The target is imidazole glycerol phosphate synthase subunit HisH from a Chloroflexota bacterium.

Target sequence: MTVIAIVDYGVNNLASVRNAIRAVGGEAQVTADAEVIDRAGGIVLPGVGAAPVGMERLRARGLEAVLRDVIARGTPALGICLGMQLLSEWSEEGDVPCLGILPGSTRLLRGAIKVPQIGWNQVRTRRDLRLWTGIPDNPYFYFVHSYICVPREQEAIAGETEYGESFASAVVSNAVWGTQFHPERSGKMGLCLIRNFVLTCEAAEKSANQPKETRSSGILGAL

Starting minibinder, the first parent sequence: SSESEESREIREILMRIIEEIFEEIFDAMDKIDELLEKLEEAASSGEPSEESTDLISQLKHYLAILEQLRDKLQKVQRELQAQ

Backbone model:
């Protein structure tokens, strides 16, 4: 059973993310324990709020190094809203360095319309990605944000949304996923995305744990 | 299409009201999810009561109602945006 660690760095919405993972058949643990995060089969970095506050809370809890290490080893990760932004190198919000896992930075939305964006909007999806399995193109998701990620690498853009300007509303780089929208608040389409992430974590853990066969071998019985 | 200034202003007011209602719905859903997590944690410690089981069922019922309201409001927002 693959356990997904939901990183608790003092933000809200942790129970809703946990319940969404469980609703799609996954197993999740809300935790601030670096050892639990290090051993997890998947990582969710959630959150709402300002990047400098989010980074301060990660630092105060000693979580920066373990997050960089576990993700560098290939453990699948999903950053949601603020969590997506904290995966970048830098945020214009507060002019602060972030985790530096995804090349690029975060800046304020530019547009003639109201900021923050609050409500449902479409995502133009890049169709060849596992993140979108079972999700039609141009699905609606729930957005509540003022800042956007600007990936340095175009290949990381998994989805785009129009709101005064076109911006990367979803990213995928190796095993790292990011969504500016809240899949845990987005109904069936959001649950489908979360299920795709859970399955990705399960597949990745199987490959890492059973290099010879698809199951444990006799060596382990001695233990 | 040409829209009167008064009609556009009314639509913008409705959109702001809709935004506030969405946030209230999600705040309530988040609180219900937190309560369910606490009740579930207590039940796994070995002594679920008939009263706590009934409370969990009631909370799930209200969560379903909030989900229905969310879906209806999403439809209204999309219709207003299409105008």
């Amino acid at each position: 059973m693959t356990v997904i660690a939901i990183v608790d760095y003092g933000v809200n919405n942790l129970a809703s993310v946990r319940n969404a993972i469980r609703a799609v058949g996954g197993e999740a643990q809300v935790t601030a324990d670096a050892e639990v995060i290090d051993r997890a089969g998947g990582i969710v970095l959630p959150g709402v709020g300002a990047a400098p506050v989010g980074m301060e809370r990660l630092r105060a809890r000693g979580l920066e190094a373990v997050l960089r290490d576990v993700i560098a080893r290939g453990t699948p990760a999903l950053g949601i809203c603020l969590g997506m932004q904290l995966l970048s190198e830098w945020s214009e919000e507060g002019d602060v360095p972030c985790l530096g896992i995804l090349p690029g930075s975060t800046r304020l939305l530019r547009g003639a319309i109201k900021v923050p964006q609050i409500g449902w909007n479409q995502v133009r999806t890049r169709r060849d990605l596992r993140l979108w399995t079972g999700i039609p193109d141009n699905p609606y998701f729930y957005f509540v944000h003022s800042y956007i990620c600007v990936p340095r690498e175009q290949e990381a853009i998994a989805g785009e949304t129009e709101y005064g300007e076109s911006f990367a509303s979803a990213v995928v780089s190796n095993a790292v996923w990011g969504t500016q929208f809240h899949p845990e608040r987005s109904g069936k389409m959001g649950l489908c995305l979360i299920r795709n992430f859970v399955l990705t974590c399960e597949a990745a853990e199987k490959s890492a744990n059973q290099p010879k066969e698809t199951r444990s071998s006799g060596i382990l019985g001695a233990l | 299409s040409s829209e009167s200034e008064e009609s556009r202003e009314i639509r913008e007011i409705l959109m702001r009201i809709i935004e506030e209602i969405f946030e209230e719905i999600f705040d309530a859903m988040d609180k219900i999810d937190e309560l369910l997590e606490k009740l579930e944690e207590a039940a796994s410690s070995g002594e679920p009561s008939e009263e706590s089981t009934d409370l969990i069922s009631q909370l799930k019922h209200y969560l379903a109602i909030l989900e229905q309201l969310r879906d209806k409001l999403q439809k209204v927002q999309r219709e207003l945006q299409a105008q």

Every structure and effect on binding here is a model's prediction, not a measurement.

How does binder substitution p.Gln74Thr, in helix 2, fare?

Result: The mutant ranks far lower than the parent sequence. Gln74 lies against target Trp120, whereas with threonine the binder cannot be placed reliably. The shorter, branched side chain may miss the ring or suit the helix poorly.

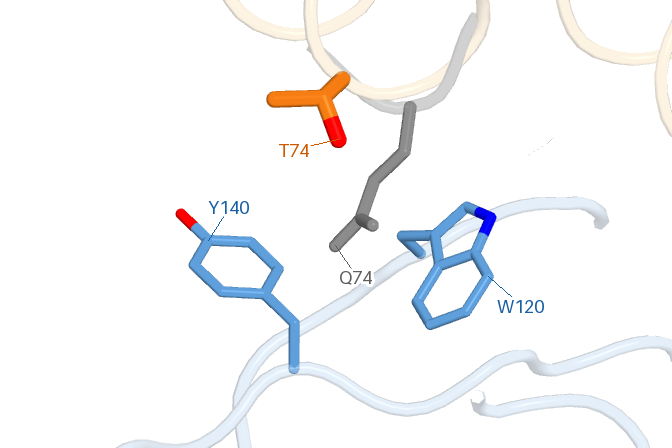
p.Gln74Thr on the parent pose beside target Trp120 and Tyr140, with the old side chain gray, the new orange and target residues blue. Each close-up shows one of several predicted models, with close polar atoms joined by dashes; the text counts only contacts that most of the models share.

What happens with p.Glu40Asp in helix 1, plus p.Gln74Arg and p.Gln77Met in helix 2?

Result: Computed binding drops sharply. In a different pose, Arg74 leaves target Trp120 and Asp40 loses a glancing contact with target Arg22. Met77 meets target Ile118, but cannot replace glutamine's hydrogen bond to the Trp120 backbone.

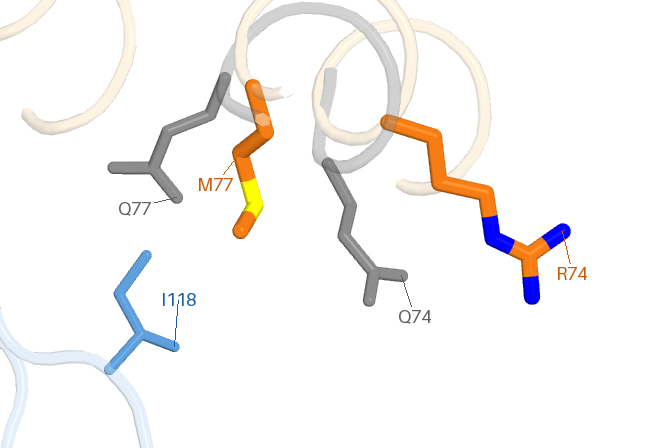
p.Gln77Met and p.Gln74Arg with target Ile118, the parent overlaid on the mutant's pose.

Where does p.Glu19Gly, in helix 1, rank?

Result: It ranks lower. Glu19 forms a salt bridge with target Lys114 and rests on target Ile118; glycine only grazes target Gly49 in a shifted pose. Binder Arg16 also leaves Lys114, suggesting that the glutamate helps position this stretch of helix.

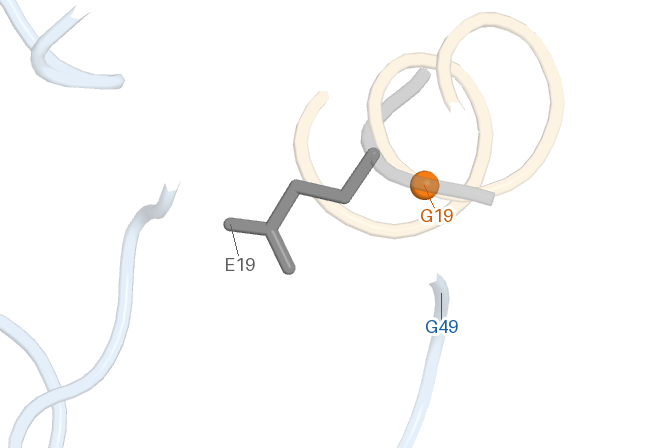
p.Glu19Gly with target Gly49, the parent overlaid on the mutant's pose.

How does helix 1 respond to p.Arg16Tyr, p.Glu19Ser and p.Phe22Arg?

Result: Computed binding goes down. The binder docks differently, with Tyr16 and Ser19 near target Val53 instead of Lys114. Position 22 exchanges packing against target Trp120 and Tyr142 for contacts that include a salt bridge to target Glu93. The new interactions apparently do not repay the losses.

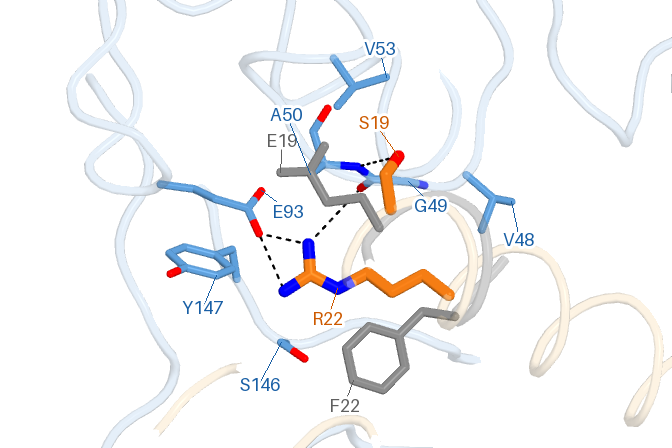
p.Phe22Arg and p.Glu19Ser with target Gly49, Ala50, Val53, Glu93 and Tyr147, in the mutant's pose.

What do p.Arg16Lys, p.Phe22Tyr and p.Gln74Asn do together?

Result: The mutant ranks much lower, and its placement is uncertain. In the parent sequence, Arg16 touches target Lys114, while Phe22 and Gln74 meet target Trp120. An added hydroxyl or a shortened amide could disturb that packing, but neither is tested alone.

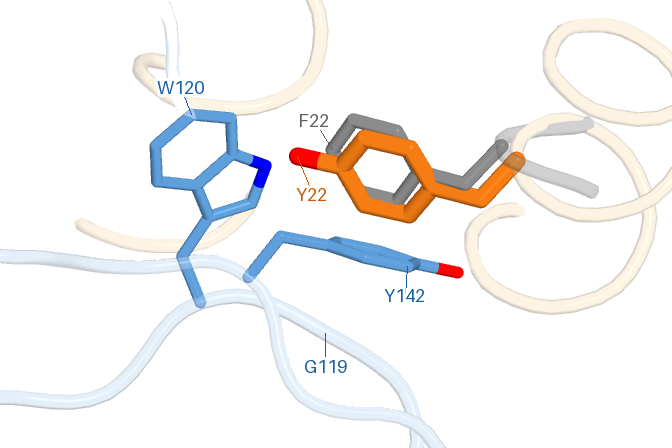
p.Phe22Tyr with target Gly119, Trp120 and Tyr142.

What follows from p.Glu20Lys in helix 1 and p.Gln81Leu in helix 2?

Result: Computed binding goes up, and this mutant becomes the parent sequence. Neither new residue contacts the target consistently, although Gln81 brushes target Trp120 before the change. Binder Gln77 gains a hydrogen bond to the target's Ile118 backbone, while binder Glu23 loses one to target Tyr142. The contacts do not clearly explain the gain.

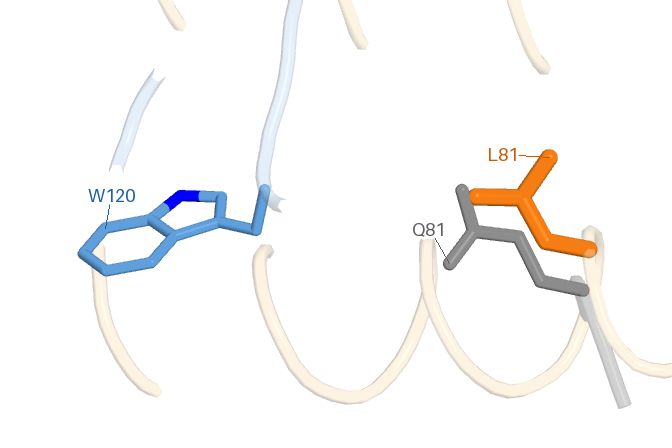
p.Gln81Leu with target Trp120.

How do p.Phe22Leu and p.Phe26Gln, both in helix 1, fare?

Result: Computed binding falls steeply, and no dependable pose emerges. The phenylalanines together cover target Trp120, Tyr142 and Arg185, a surface that probably suits broad, flat rings better than leucine or polar glutamine.

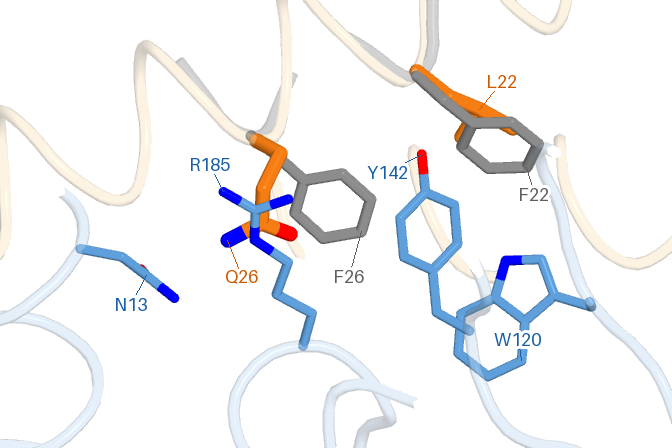
p.Phe22Leu and p.Phe26Gln on the parent pose, with target Trp120, Tyr142 and Arg185.

What about p.Glu19Thr and p.Glu37Leu in helix 1, with p.Gln74Met?

Result: This combination ranks far lower. Packing persists at each position, but the salt bridges from Glu19 to target Lys114 and from Glu37 to target Arg18 disappear. Packing alone seems a poor replacement for charge pairing, though Met74 may share responsibility.

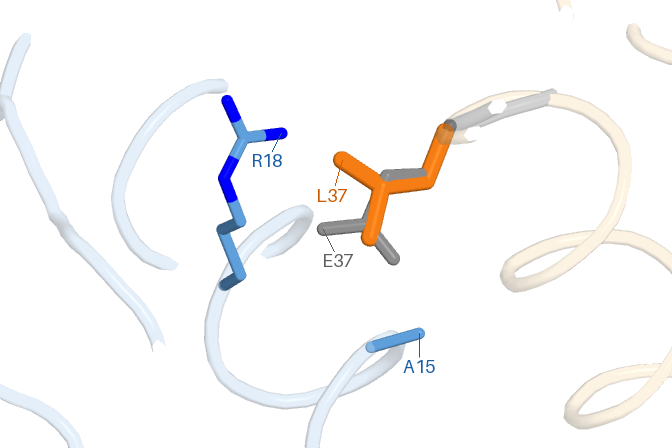
p.Glu37Leu with target Ala15 and Arg18.

Where does a mutant with p.Phe22Leu, p.Glu37Met and p.Leu81Tyr rank?

Result: It ranks far below the parent sequence, without a trustworthy pose. It removes the ring lying against target Trp120 and Tyr142 and the charge paired with target Arg18. These losses are likelier causes than position 81, where leucine has no regular partner on the target.

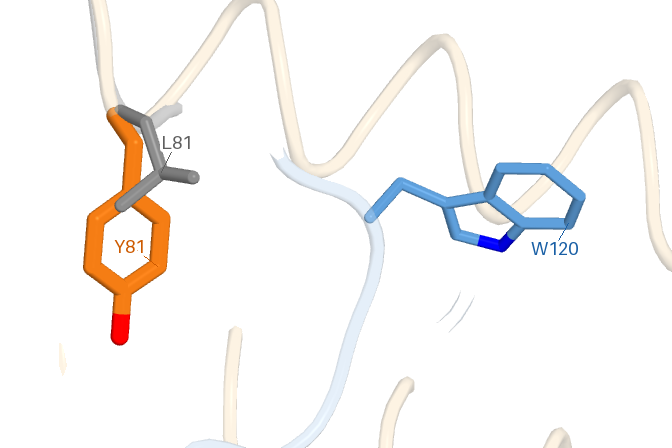
p.Leu81Tyr on the parent pose, with target Trp120.

What does p.Arg78Leu do in helix 2?

Result: The mutant ranks higher, and Leu78 joins the parent sequence. Both side chains lie against target Tyr140. Leucine plausibly offers that ring a nonpolar partner with less flexibility to give up and no charge to shield from water.

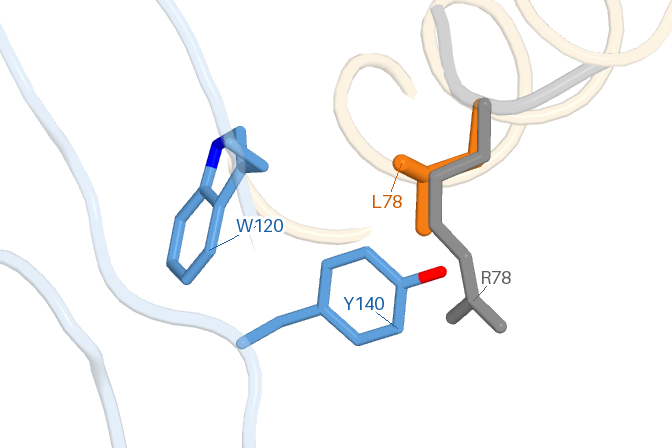
p.Arg78Leu with target Trp120 and Tyr140.

How does p.Ile13Asp in helix 1 combine with p.Gln77Ala?

Result: Computed binding goes down markedly. Ala77 loses the hydrogen bonds to the target backbone at Ile118 and Trp120, the pose shifts, and binder Glu19 loses its salt bridge to target Lys114. Position 13 makes no lasting target contact, but aspartate there could also destabilize the binder's fold.

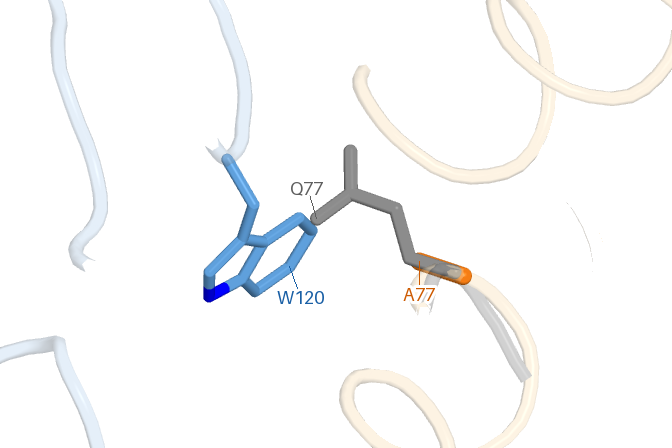
p.Gln77Ala with target Trp120, the parent overlaid on the mutant's pose.

What is the effect of p.Glu19Asp, p.Glu34Ser and p.Glu40Asp along helix 1?

Result: The mutant ranks much lower. It adopts another pose, with Asp19 pairing with target Arg57 instead of Lys114. Positions 34 and 40 lose faint contacts with target Ala15 and Arg22. Reach may therefore matter at position 19 as well as charge.

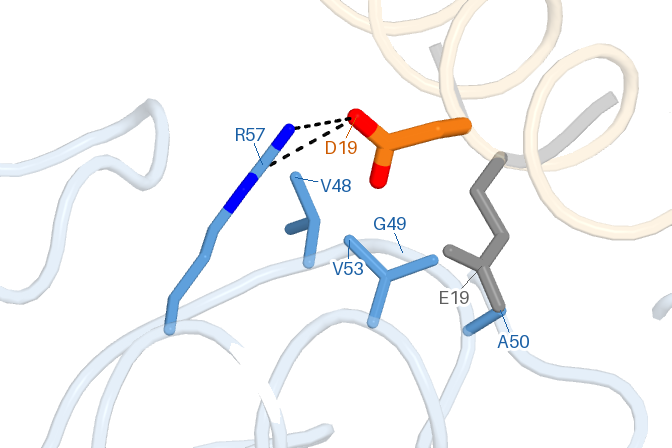
p.Glu19Asp with target Gly49, Val53 and Arg57, in the mutant's pose.

What if p.Glu19Asp comes with p.Asp33Ala, also in helix 1, and p.Leu78Ile?

Result: There is a large fall in computed binding. Asp19 again misses target Lys114, and Ala33 keeps contact with target Ala15 but loses the hydrogen bonds to target Ser16 and Asn19. Ile78 still meets target Tyr140, so the lost polar contacts seem the likelier explanation.

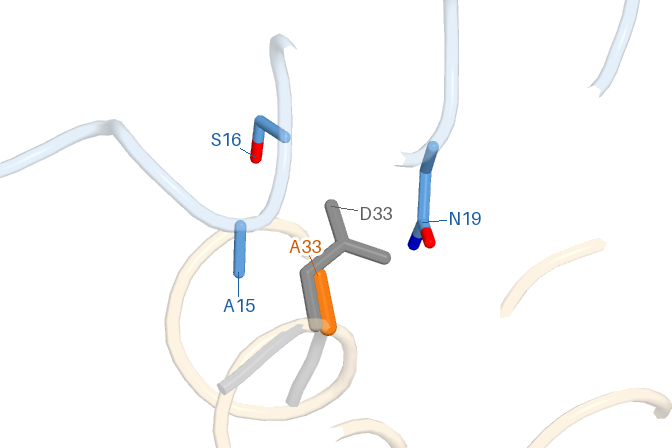
p.Asp33Ala with target Ala15, Ser16 and Asn19.

How do p.Glu23Gln in helix 1 and p.Arg70Met in helix 2 compare with the parent sequence?

Result: The pair ranks far lower, leaving the docking uncertain. In the parent, Glu23 only skims target Ile118 and Tyr142, whereas Arg70 lies against target Trp120. An attraction between arginine's positive charge and that ring may be what is lost.

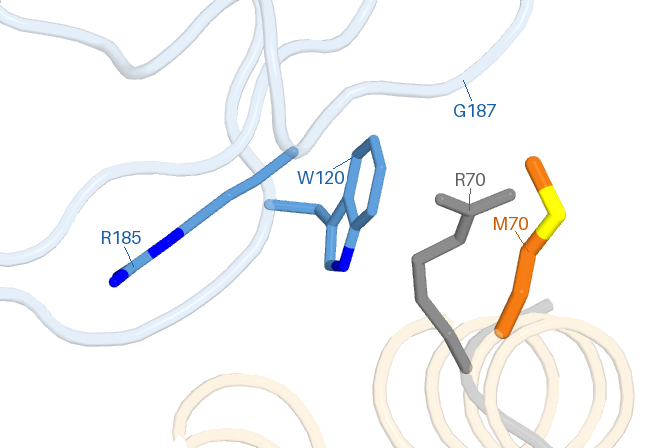
p.Arg70Met on the parent pose, with target Trp120, Arg185 and Gly187.

What does p.Glu23Leu do alone?

Result: Computed binding is essentially unchanged, and the parent sequence is kept. Leucine turns a marginal contact with target Ile118 into nonpolar packing, without an evident benefit.

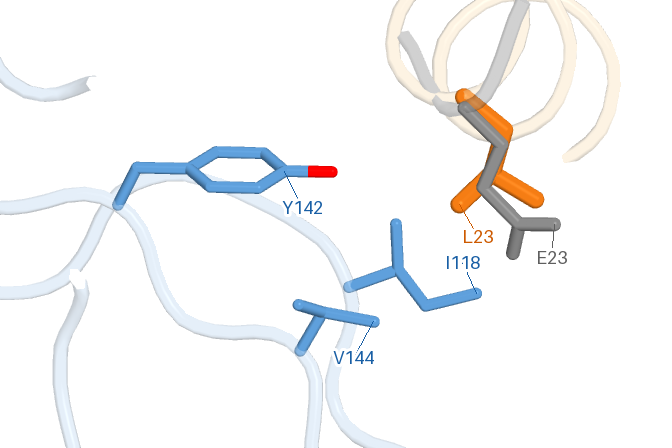
p.Glu23Leu with target Ile118, Tyr142 and Val144.

What happens when p.Glu23Leu accompanies p.Asp33Tyr and p.Ser45Ala in helix 1?

Result: This mutant ranks higher and becomes the parent sequence. Tyr33 gives up the hydrogen bond to target Ser16, keeps one to target Asn19, and lies across target Ala15, Ser16 and Asn19. Leu23 meets target Ile118, while Ala45 stays off the interface. Since Leu23 alone is neutral, tyrosine's broader surface is a plausible contributor, though it is not isolated.

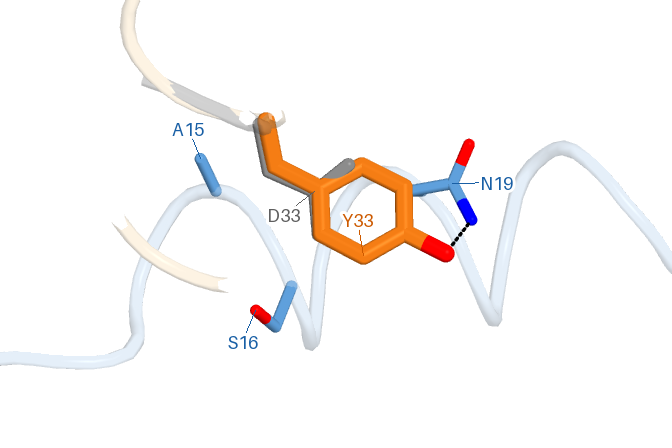
p.Asp33Tyr with target Ala15, Ser16 and Asn19.

How do p.Arg16Tyr, p.Phe26Trp and p.Gln74Trp fare?

Result: Computed binding drops greatly, and the binder has no reliable placement. Tryptophan may be too bulky where Phe26 fits against target Tyr142 and Arg185, or where Gln74 meets target Trp120. Replacing Arg16 beside target Lys114 could also matter.

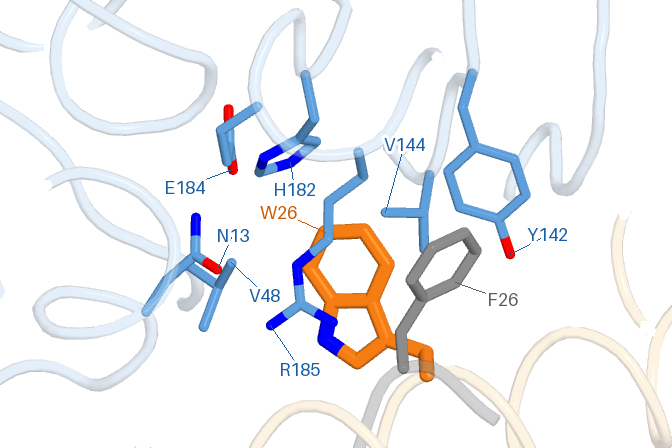
p.Phe26Trp with target Asn13, Tyr142, His182 and Arg185.

The best design carries p.Glu20Lys, p.Glu23Leu, p.Asp33Tyr, p.Ser45Ala, p.Arg78Leu and p.Gln81Leu. It ranks far higher than the start, with a confidently predicted interface.

Final sequence: SSESEESREIREILMRIIEKIFLEIFDAMDKIYELLEKLEEAASAGEPSEESTDLISQLKHYLAILEQLRDKLQKVQLELLAQ

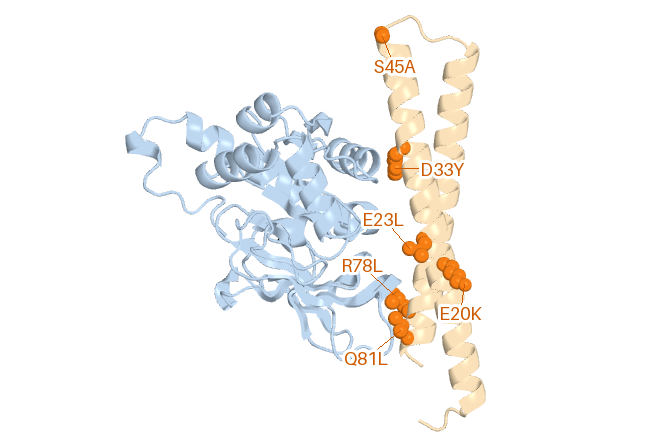
The final complex, with the target pale blue, the binder pale orange and side chains that differ from the start as orange spheres.

Against this target, the predictions favor phenylalanines at binder positions 22 and 26, covering target Trp120, Tyr142 and Arg185. Along the same helix, they favor acids facing the target's positive charges: Glu19 for Lys114, Glu37 for Arg18, and Asp30, never varied here, for Arg185. Binder Tyr33 suits the target helix around Asn19, and binder Leu23 is accommodated beside target Ile118.

On helix 2, they favor Arg70 and Gln74 against target Trp120, the Gln77 amide bonding to the target's strand backbone, and nonpolar Leu78 against target Tyr140.

They disfavor shortening Glu19, replacing Gln74 or the central phenylalanines, neutralizing Glu37 or Arg70, and removing the Gln77 amide. Single substitutions support the preferences at positions 19, 74 and 78; the others are inferred from contacts and combined changes.